# Side-chain swaps in a minibinder against a Thioalkalivibrio protein

The target is a Tat pathway signal sequence domain protein from Thioalkalivibrio.

Target sequence: MHLPGRSIRILIAGLFVFGLSGNAAAEADPEISVQLNKLEADGDDCRAHLVLENALGEALESFQLDMVVFDKEGVIQRRTAVELAPLREGSTSVRAFRMPDTDCDGIGRILINEIAACEGPEGAIEGCVDRLEIESLADVPLIR

Starting binder sequence: DDRYERFYVYFRGRRFSFYARPGEEVVALLVDGSYLIFRYDDRDDIIYSRFYDAEKDKTYYYRFRRRR

Co-folded model of the target and the binder:
Amino acid sequence: MHLPGRSIRILIAGLFVFGLSGNAAAEADPEISVQLNKLEADGDDCRAHLVLENALGEALESFQLDMVVFDKEGVIQRRTAVELAPLREGSTSVRAFRMPDTDCDGIGRILINEIAACEGPEGAIEGCVDRLEIESLADVPLIR
Amino acid sequence: DDRYERFYVYFRGRRFSFYARPGEEVVALLVDGSYLIFRYDDRDDIIYSRFYDAEKDKTYYYRFRRRR
């Protein structure tokens, strides 16, 4: 599209765009946030509560994490595959998962080993690994 | 590790992707508190599984043939 006789306006609009690009501080914001919020004993099992924020600009129709649970000695206790979708665009969601035969007090740390799927309505979303922020409010670290 | 392989299991309309050695258990965790435990046996090329249905509080056993 051409904007006839508006070269000055285009340049000013281009400067606005450069100014907005200079405010690319938004690129420092997390676009997918995974928080380990709580570990809760449930009989012989451990229930993990995750809080998820989807700020990618599109829905997640699949978001699968390969997560590894280590005991306090650093030995692998559980290998898990966790589907966290659906996650609406712009949403915060809470997901609870039951890890069978797992003592919450015996967990030393939890590793996100891989994003096994990151898919929106148009298919795979590129760069989800680089757009992921993690944290833990439990006394068990969440690492990557 | 030269023995780790990627597996896909289709269950309840979802594809689960996991990376495991023969004999290693992997747990697929579902949002309703259900879970599915997989173990690949390379001797018969079958993925053995145990599914806990939290809604029914019941356990079921499935076998998945590995696609080639």

Every structure described here, and every gain, loss or lack of effect, is computed rather than measured.

## 1. Position 14

With lysine in place of the binder's Arg14, predicted affinity increases. Both residues, on strand 2, lie against target Glu83, but lysine lacks arginine's hydrogen bond to the target's Glu61 backbone. Binder Phe18 now meets target Ala81, while binder Ser17 loses a backbone hydrogen bond to target Gln64. This exchange does not clearly explain the gain. The mutant becomes the parent sequence.

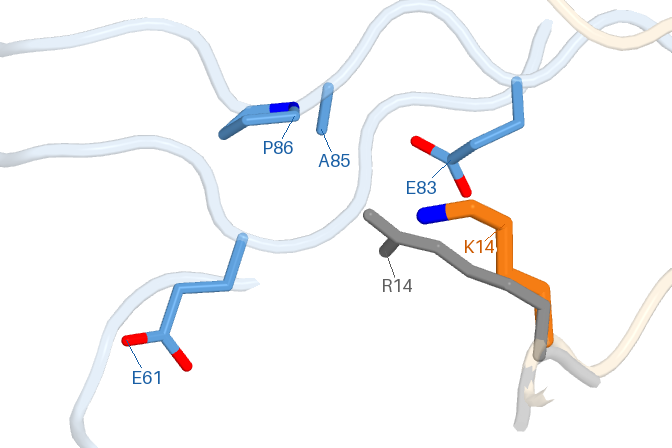
Lysine (orange) in place of binder Arg14 (gray), with target Glu61, Glu83, Ala85 and Pro86 in blue. Each close-up shows one of several predicted models, with close polar atoms joined by dashes; the discussion ignores those that don't recur across predictions.

## 2. Position 35

Asparagine in place of the binder's Tyr35 is computed to be about neutral. Either side chain reaches from strand 4 to target Pro100, suggesting that this contact needs no aromatic ring. The parent sequence is retained.

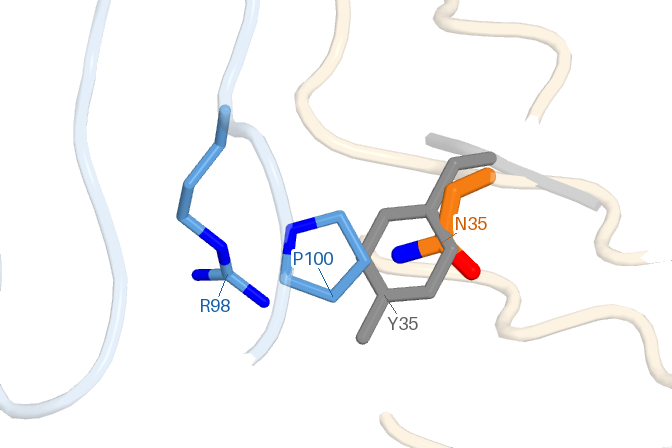
Asparagine in place of Tyr35, with target Arg98 and Pro100.

## 3. Positions 24, 28 and 29

The binder receives glutamine in place of Glu24, isoleucine in place of Ala28 and valine in place of Leu29, and the modelled interface deteriorates sharply. In the parent, loop residue Glu24 forms a salt bridge with target Arg79. On strand 3, Ala28 grazes target Ala81, and Leu29 nestles among target Thr80, Val82, Phe97 and Met99. The mutant cannot be placed reliably and is dropped. Lost charge pairing or poorer hydrophobic filling could be responsible, but no swap is isolated.

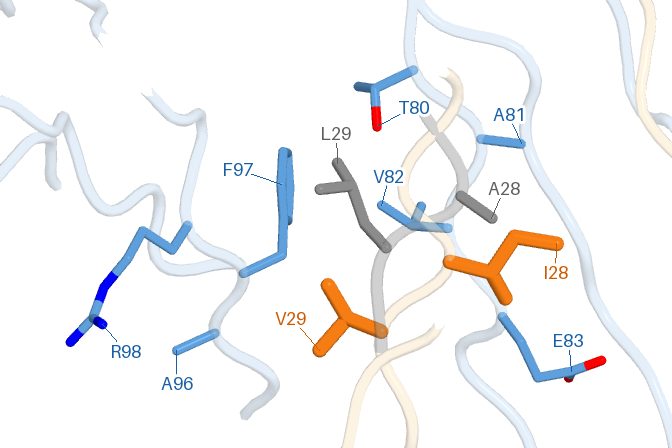
Valine in place of Leu29 and isoleucine in place of Ala28, with target residues including Thr80, Ala81, Val82 and Phe97.

## 4. Position 31

Serine in place of the binder's Val31 leaves predicted affinity essentially unchanged. This loop residue keeps its contact with target Arg95 and adds target Phe97. Binder Phe16 and Phe18 lose contact with target Glu83 and Ala81 respectively, perhaps offsetting the addition. The parent sequence stands.

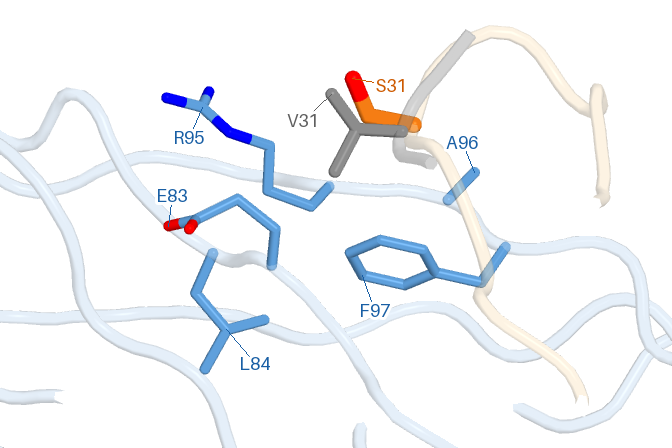
Serine in place of Val31, with target residues including Arg95 and Phe97.

## 5. Positions 17, 18 and 37

A mutant with tyrosine in place of Ser17, valine in place of Phe18 and aspartate in place of Ile37 is computed to be strongly unfavorable. Beforehand, binder Ser17 only brushes target Gln64, Ala81 and Ala116, while binder Phe18 and Ile37 rest on target Ala81 and Pro100 respectively. No trustworthy complex emerges afterward, so crowding and lost nonpolar contact remain conjectures. None of the swaps is kept.

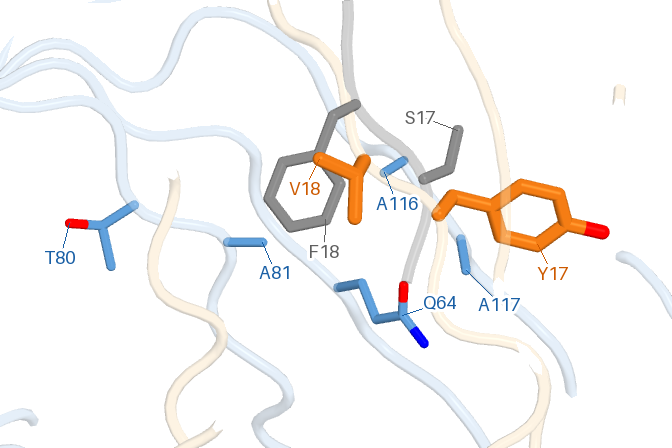
Tyrosine in place of Ser17 and valine in place of Phe18, with target residues including Gln64, Ala81 and Ala116.

## 6. Position 16

When the binder carries leucine in place of Phe16, predicted affinity decreases. The ring on strand 2 spans target Gln64, Ala81 and Glu83, whereas leucine hardly reaches Gln64. Reduced coverage plausibly accounts for the loss, and the parent sequence stays.

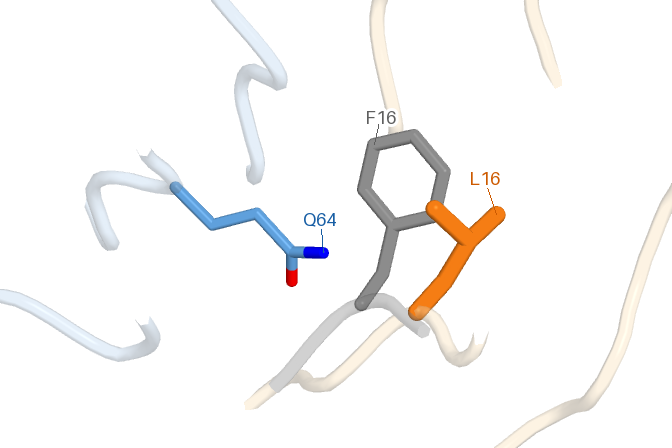
Leucine in place of Phe16 near target Gln64, with the old binder superimposed on the new pose.

## 7. Positions 6, 16 and 31

With lysine in place of Arg6, leucine in place of Phe16 and serine in place of Val31, the modelled interface improves. On binder strand 1, Arg6 forms a salt bridge with target Glu114, whereas Lys6 lies against target Ala116 and hydrogen-bonds to its backbone. Binder Leu16 and Ser31 make the same contacts as in their single mutants. Binder Lys14 gains bonds to target Glu61 and Glu83, and binder Tyr4 takes over from Glu24 against target Arg79.

The earlier single swaps make Lys6 a tempting explanation, but it is not tested alone and the effects may be interdependent. All three swaps enter the parent sequence.

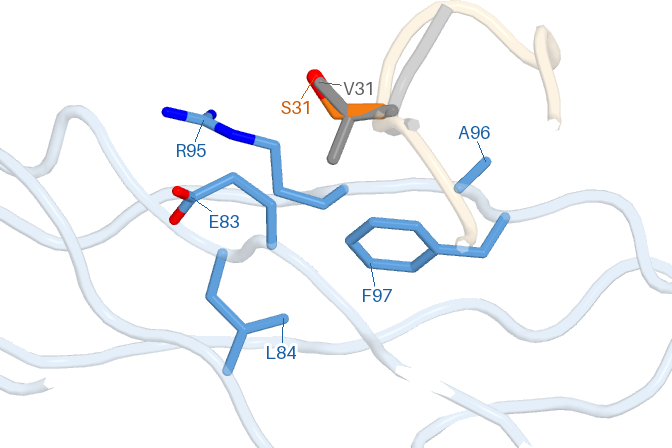
Serine in place of Val31 in the triple mutant, with target residues including Arg95 and Phe97.

## 8. Position 28

Valine in place of the binder's Ala28 is computed to be strongly favorable. Neither residue does more than graze target Ala81, so direct contact does not explain the gain. Branched at its beta carbon, valine favors strand geometry and may steady strand 3. Elsewhere, binder Glu25 gains a salt bridge to target Arg78, and binder Tyr52 meets target Arg98. The swap is carried forward.

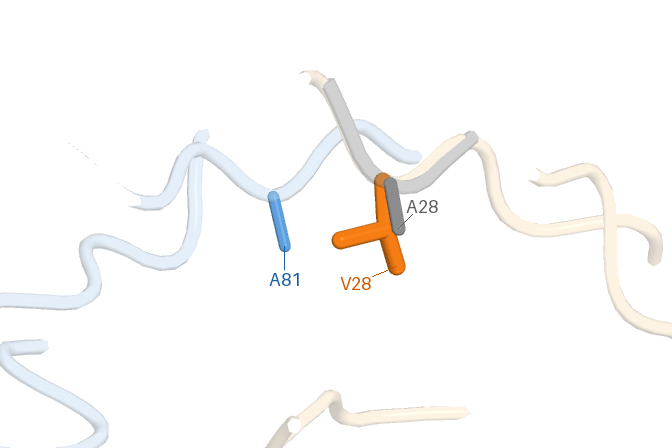
Valine in place of Ala28, with target Ala81.

## 9. Position 29

Histidine in place of the binder's Leu29 makes predicted affinity decrease steeply. Backbone hydrogen bonds to target Ala81 and Glu83 survive, as does contact with target Val82 and Phe97, but contact with target Thr80 and Met99 is lost. A polar ring probably suits this largely hydrophobic patch poorly. Leucine stays.

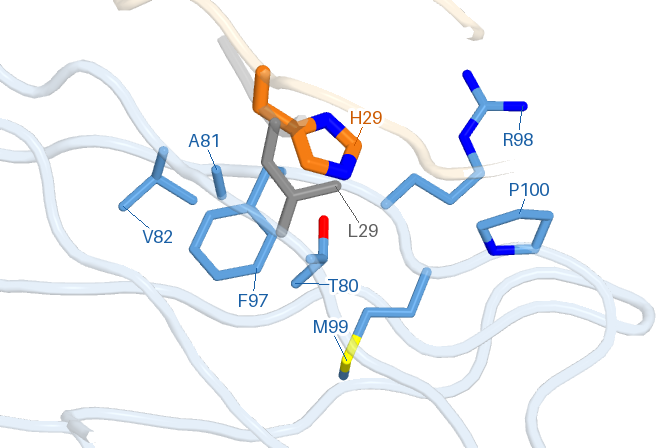
Histidine in place of Leu29, with target residues including Thr80, Val82, Phe97 and Met99.

## 10. Position 6

With asparagine in place of the binder's Lys6, the modelled interface deteriorates. The hold on target Ala116 disappears, and no lasting contact replaces it. Asparagine seems too short for a gap that lysine and arginine both cross, and the parent sequence keeps lysine.

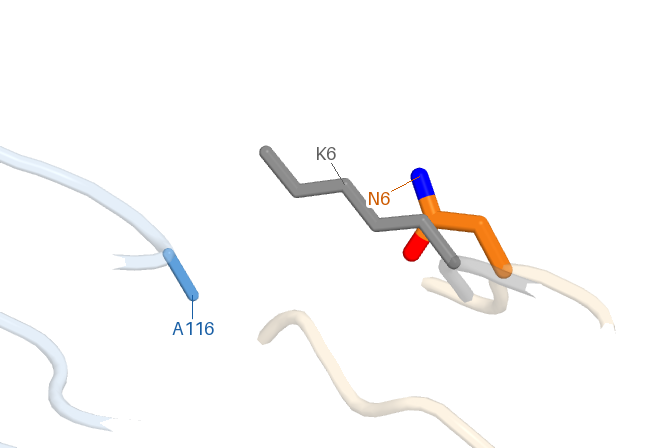
Asparagine in place of Lys6, with target Ala116.

## 11. Position 4

Aspartate in place of Tyr4, in a binder loop, is computed to be unfavorable. Tyrosine lies against target Arg79 and hydrogen-bonds to it. Aspartate offers a salt bridge instead, while binder Glu25 loses its own to target Arg78. The new charge pair apparently fails to repay these losses, and the swap is discarded.

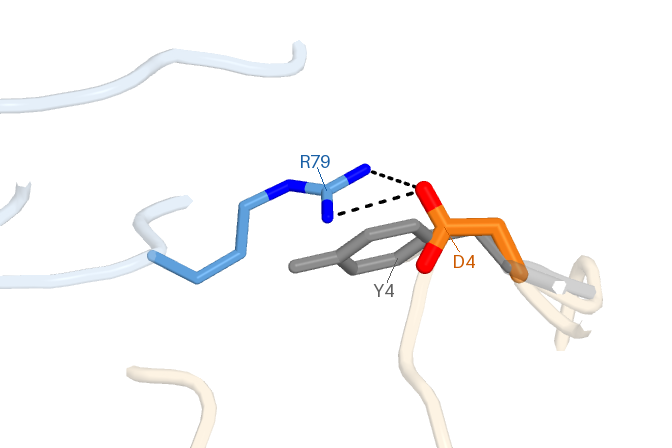
Aspartate in place of Tyr4, with target Arg79.

## 12. Positions 14, 25 and 37

This mutant has arginine in place of Lys14, leucine in place of Glu25 and glutamate in place of Ile37, and its predicted affinity decreases greatly. Binder Arg14 still touches target Glu83 but lacks lysine's salt bridge to it and hydrogen bond to target Glu61. Binder Leu25 cannot form the salt bridge to target Arg78, and binder Glu37 brings like charge near target Asp101. Each could contribute, and the parent sequence is unchanged.

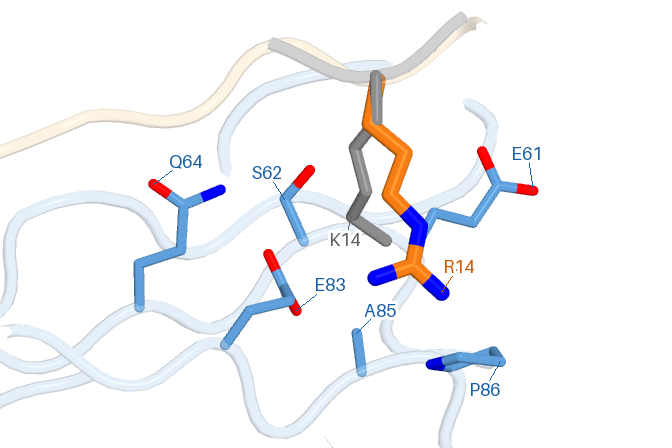
Arginine in place of Lys14, with target residues including Glu61, Gln64 and Glu83.

## 13. Position 26

Isoleucine in place of the binder's Val26 causes the modelled interface to deteriorate. The larger side chain touches target Thr80 as well as Arg79, but binder Val27 loses its backbone hydrogen bond to target Arg79, and binder Glu25 parts from target Arg78. Extra bulk may disturb the alignment of strand 3. Valine is retained.

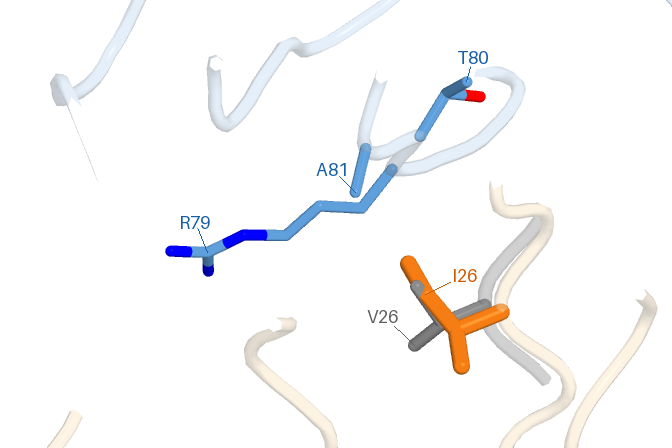
Isoleucine in place of Val26, with target Arg79, Thr80 and Ala81.

## 14. Positions 6, 27 and 28

Together, tryptophan in place of Lys6, glutamine in place of Val27 and phenylalanine in place of Val28 are computed to be roughly neutral. Binder Trp6 covers target Asp66, Glu114 and Ala116 without lysine's hydrogen bond. Binder Gln27 still rests on target Arg78 and Pro100 and bonds to the latter's backbone, but loses backbone pairing with target Arg79. Binder Phe28 spreads over target Gln64, Ala81, Val82 and Glu83. Gains and losses may cancel, and the parent sequence stands.

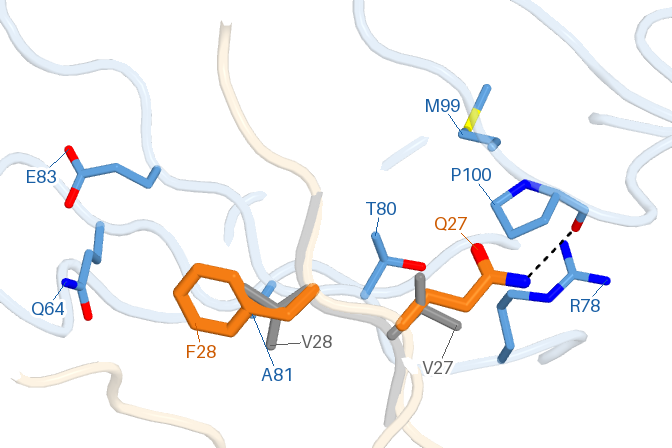
Glutamine in place of Val27 and phenylalanine in place of Val28, with target residues including Gln64, Arg78, Ala81 and Pro100.

## 15. Position 50

With lysine in place of the binder's Arg50, predicted affinity holds about steady. Arginine, on strand 5, only skims target Asp101, and lysine makes no persistent contact. Little seems at stake in this charge-conserving swap, which is not adopted.

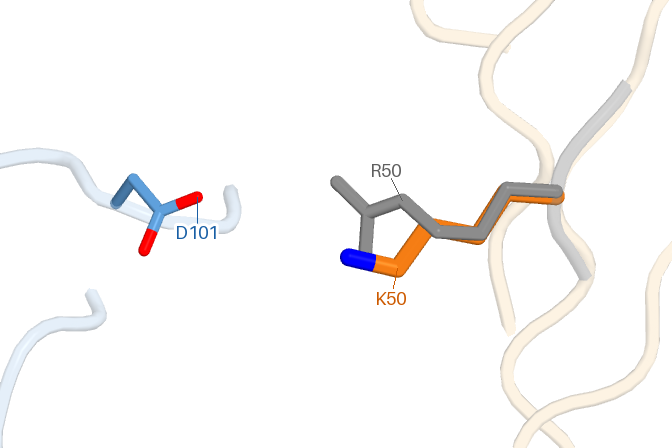
Lysine in place of Arg50, with target Asp101.

## 16. Position 27

Arginine in place of the binder's Val27 is computed to be highly unfavorable. Valine sits against target Arg78 and Pro100 while its backbone pairs with target Arg79 and Ala81. The mutant has no dependable binding geometry and is dropped. Since glutamine is tolerated here in combination, arginine's length or its positive charge beside target Arg78 is a likelier cause than polarity alone.

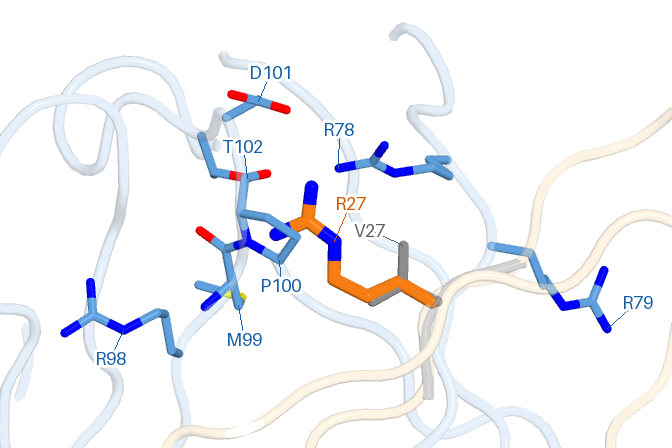
Arginine in place of Val27, overlaid on the parent's pose, with target residues including Arg78, Arg79 and Pro100.

## 17. Position 50

With phenylalanine in place of the binder's Arg50, predicted affinity decreases. The ring finds no stable partner, and binder Glu25 loses its salt bridge to target Arg78. Lysine also lacks a partner yet is tolerated, so positive charge near target Asp101 may help at a distance. Arginine stays.

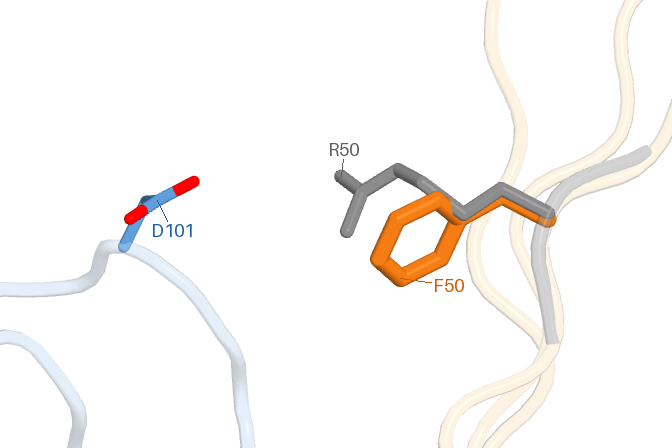
Phenylalanine in place of Arg50, with target Asp101.

## The final design and what the target favors

The best design is mutant 8, whose predicted affinity is far above that of the start and whose interface is modelled with confidence. It carries the new residues Lys6, Lys14, Leu16, Val28 and Ser31.

Final binder sequence: DDRYEKFYVYFRGKRLSFYARPGEEVVVLLSDGSYLIFRYDDRDDIIYSRFYDAEKDKTYYYRFRRRR

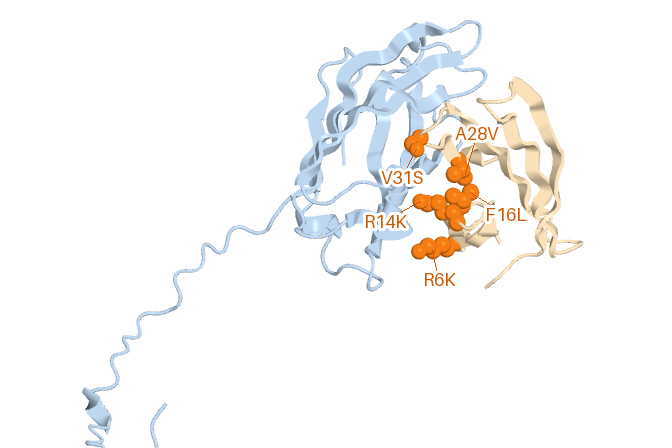
The final complex, with the target pale blue, the binder pale orange and side chains that differ from the start as orange spheres.

The predictions favor a binder strand whose backbone pairs with target Arg79, Ala81 and Glu83. Along that strand they favor valine at 26, a compact uncharged residue at 27, valine over alanine at 28, and leucine at 29 to fill the patch around target Val82, Phe97 and Met99.

Around this core, they favor tyrosine at binder position 4 against target Arg79, a long side chain at 6 reaching target Ala116, lysine at 14 beside target Glu83, glutamate at 25 facing target Arg78, and a positive residue at 50. They disfavor histidine at 29, arginine at 27, isoleucine at 26 and, as a lone swap, leucine at 16. Acidic residues at 37 are suspect, though seen only in combinations. Added contact or a new salt bridge does not by itself bring a predicted gain when neighboring bonds are lost.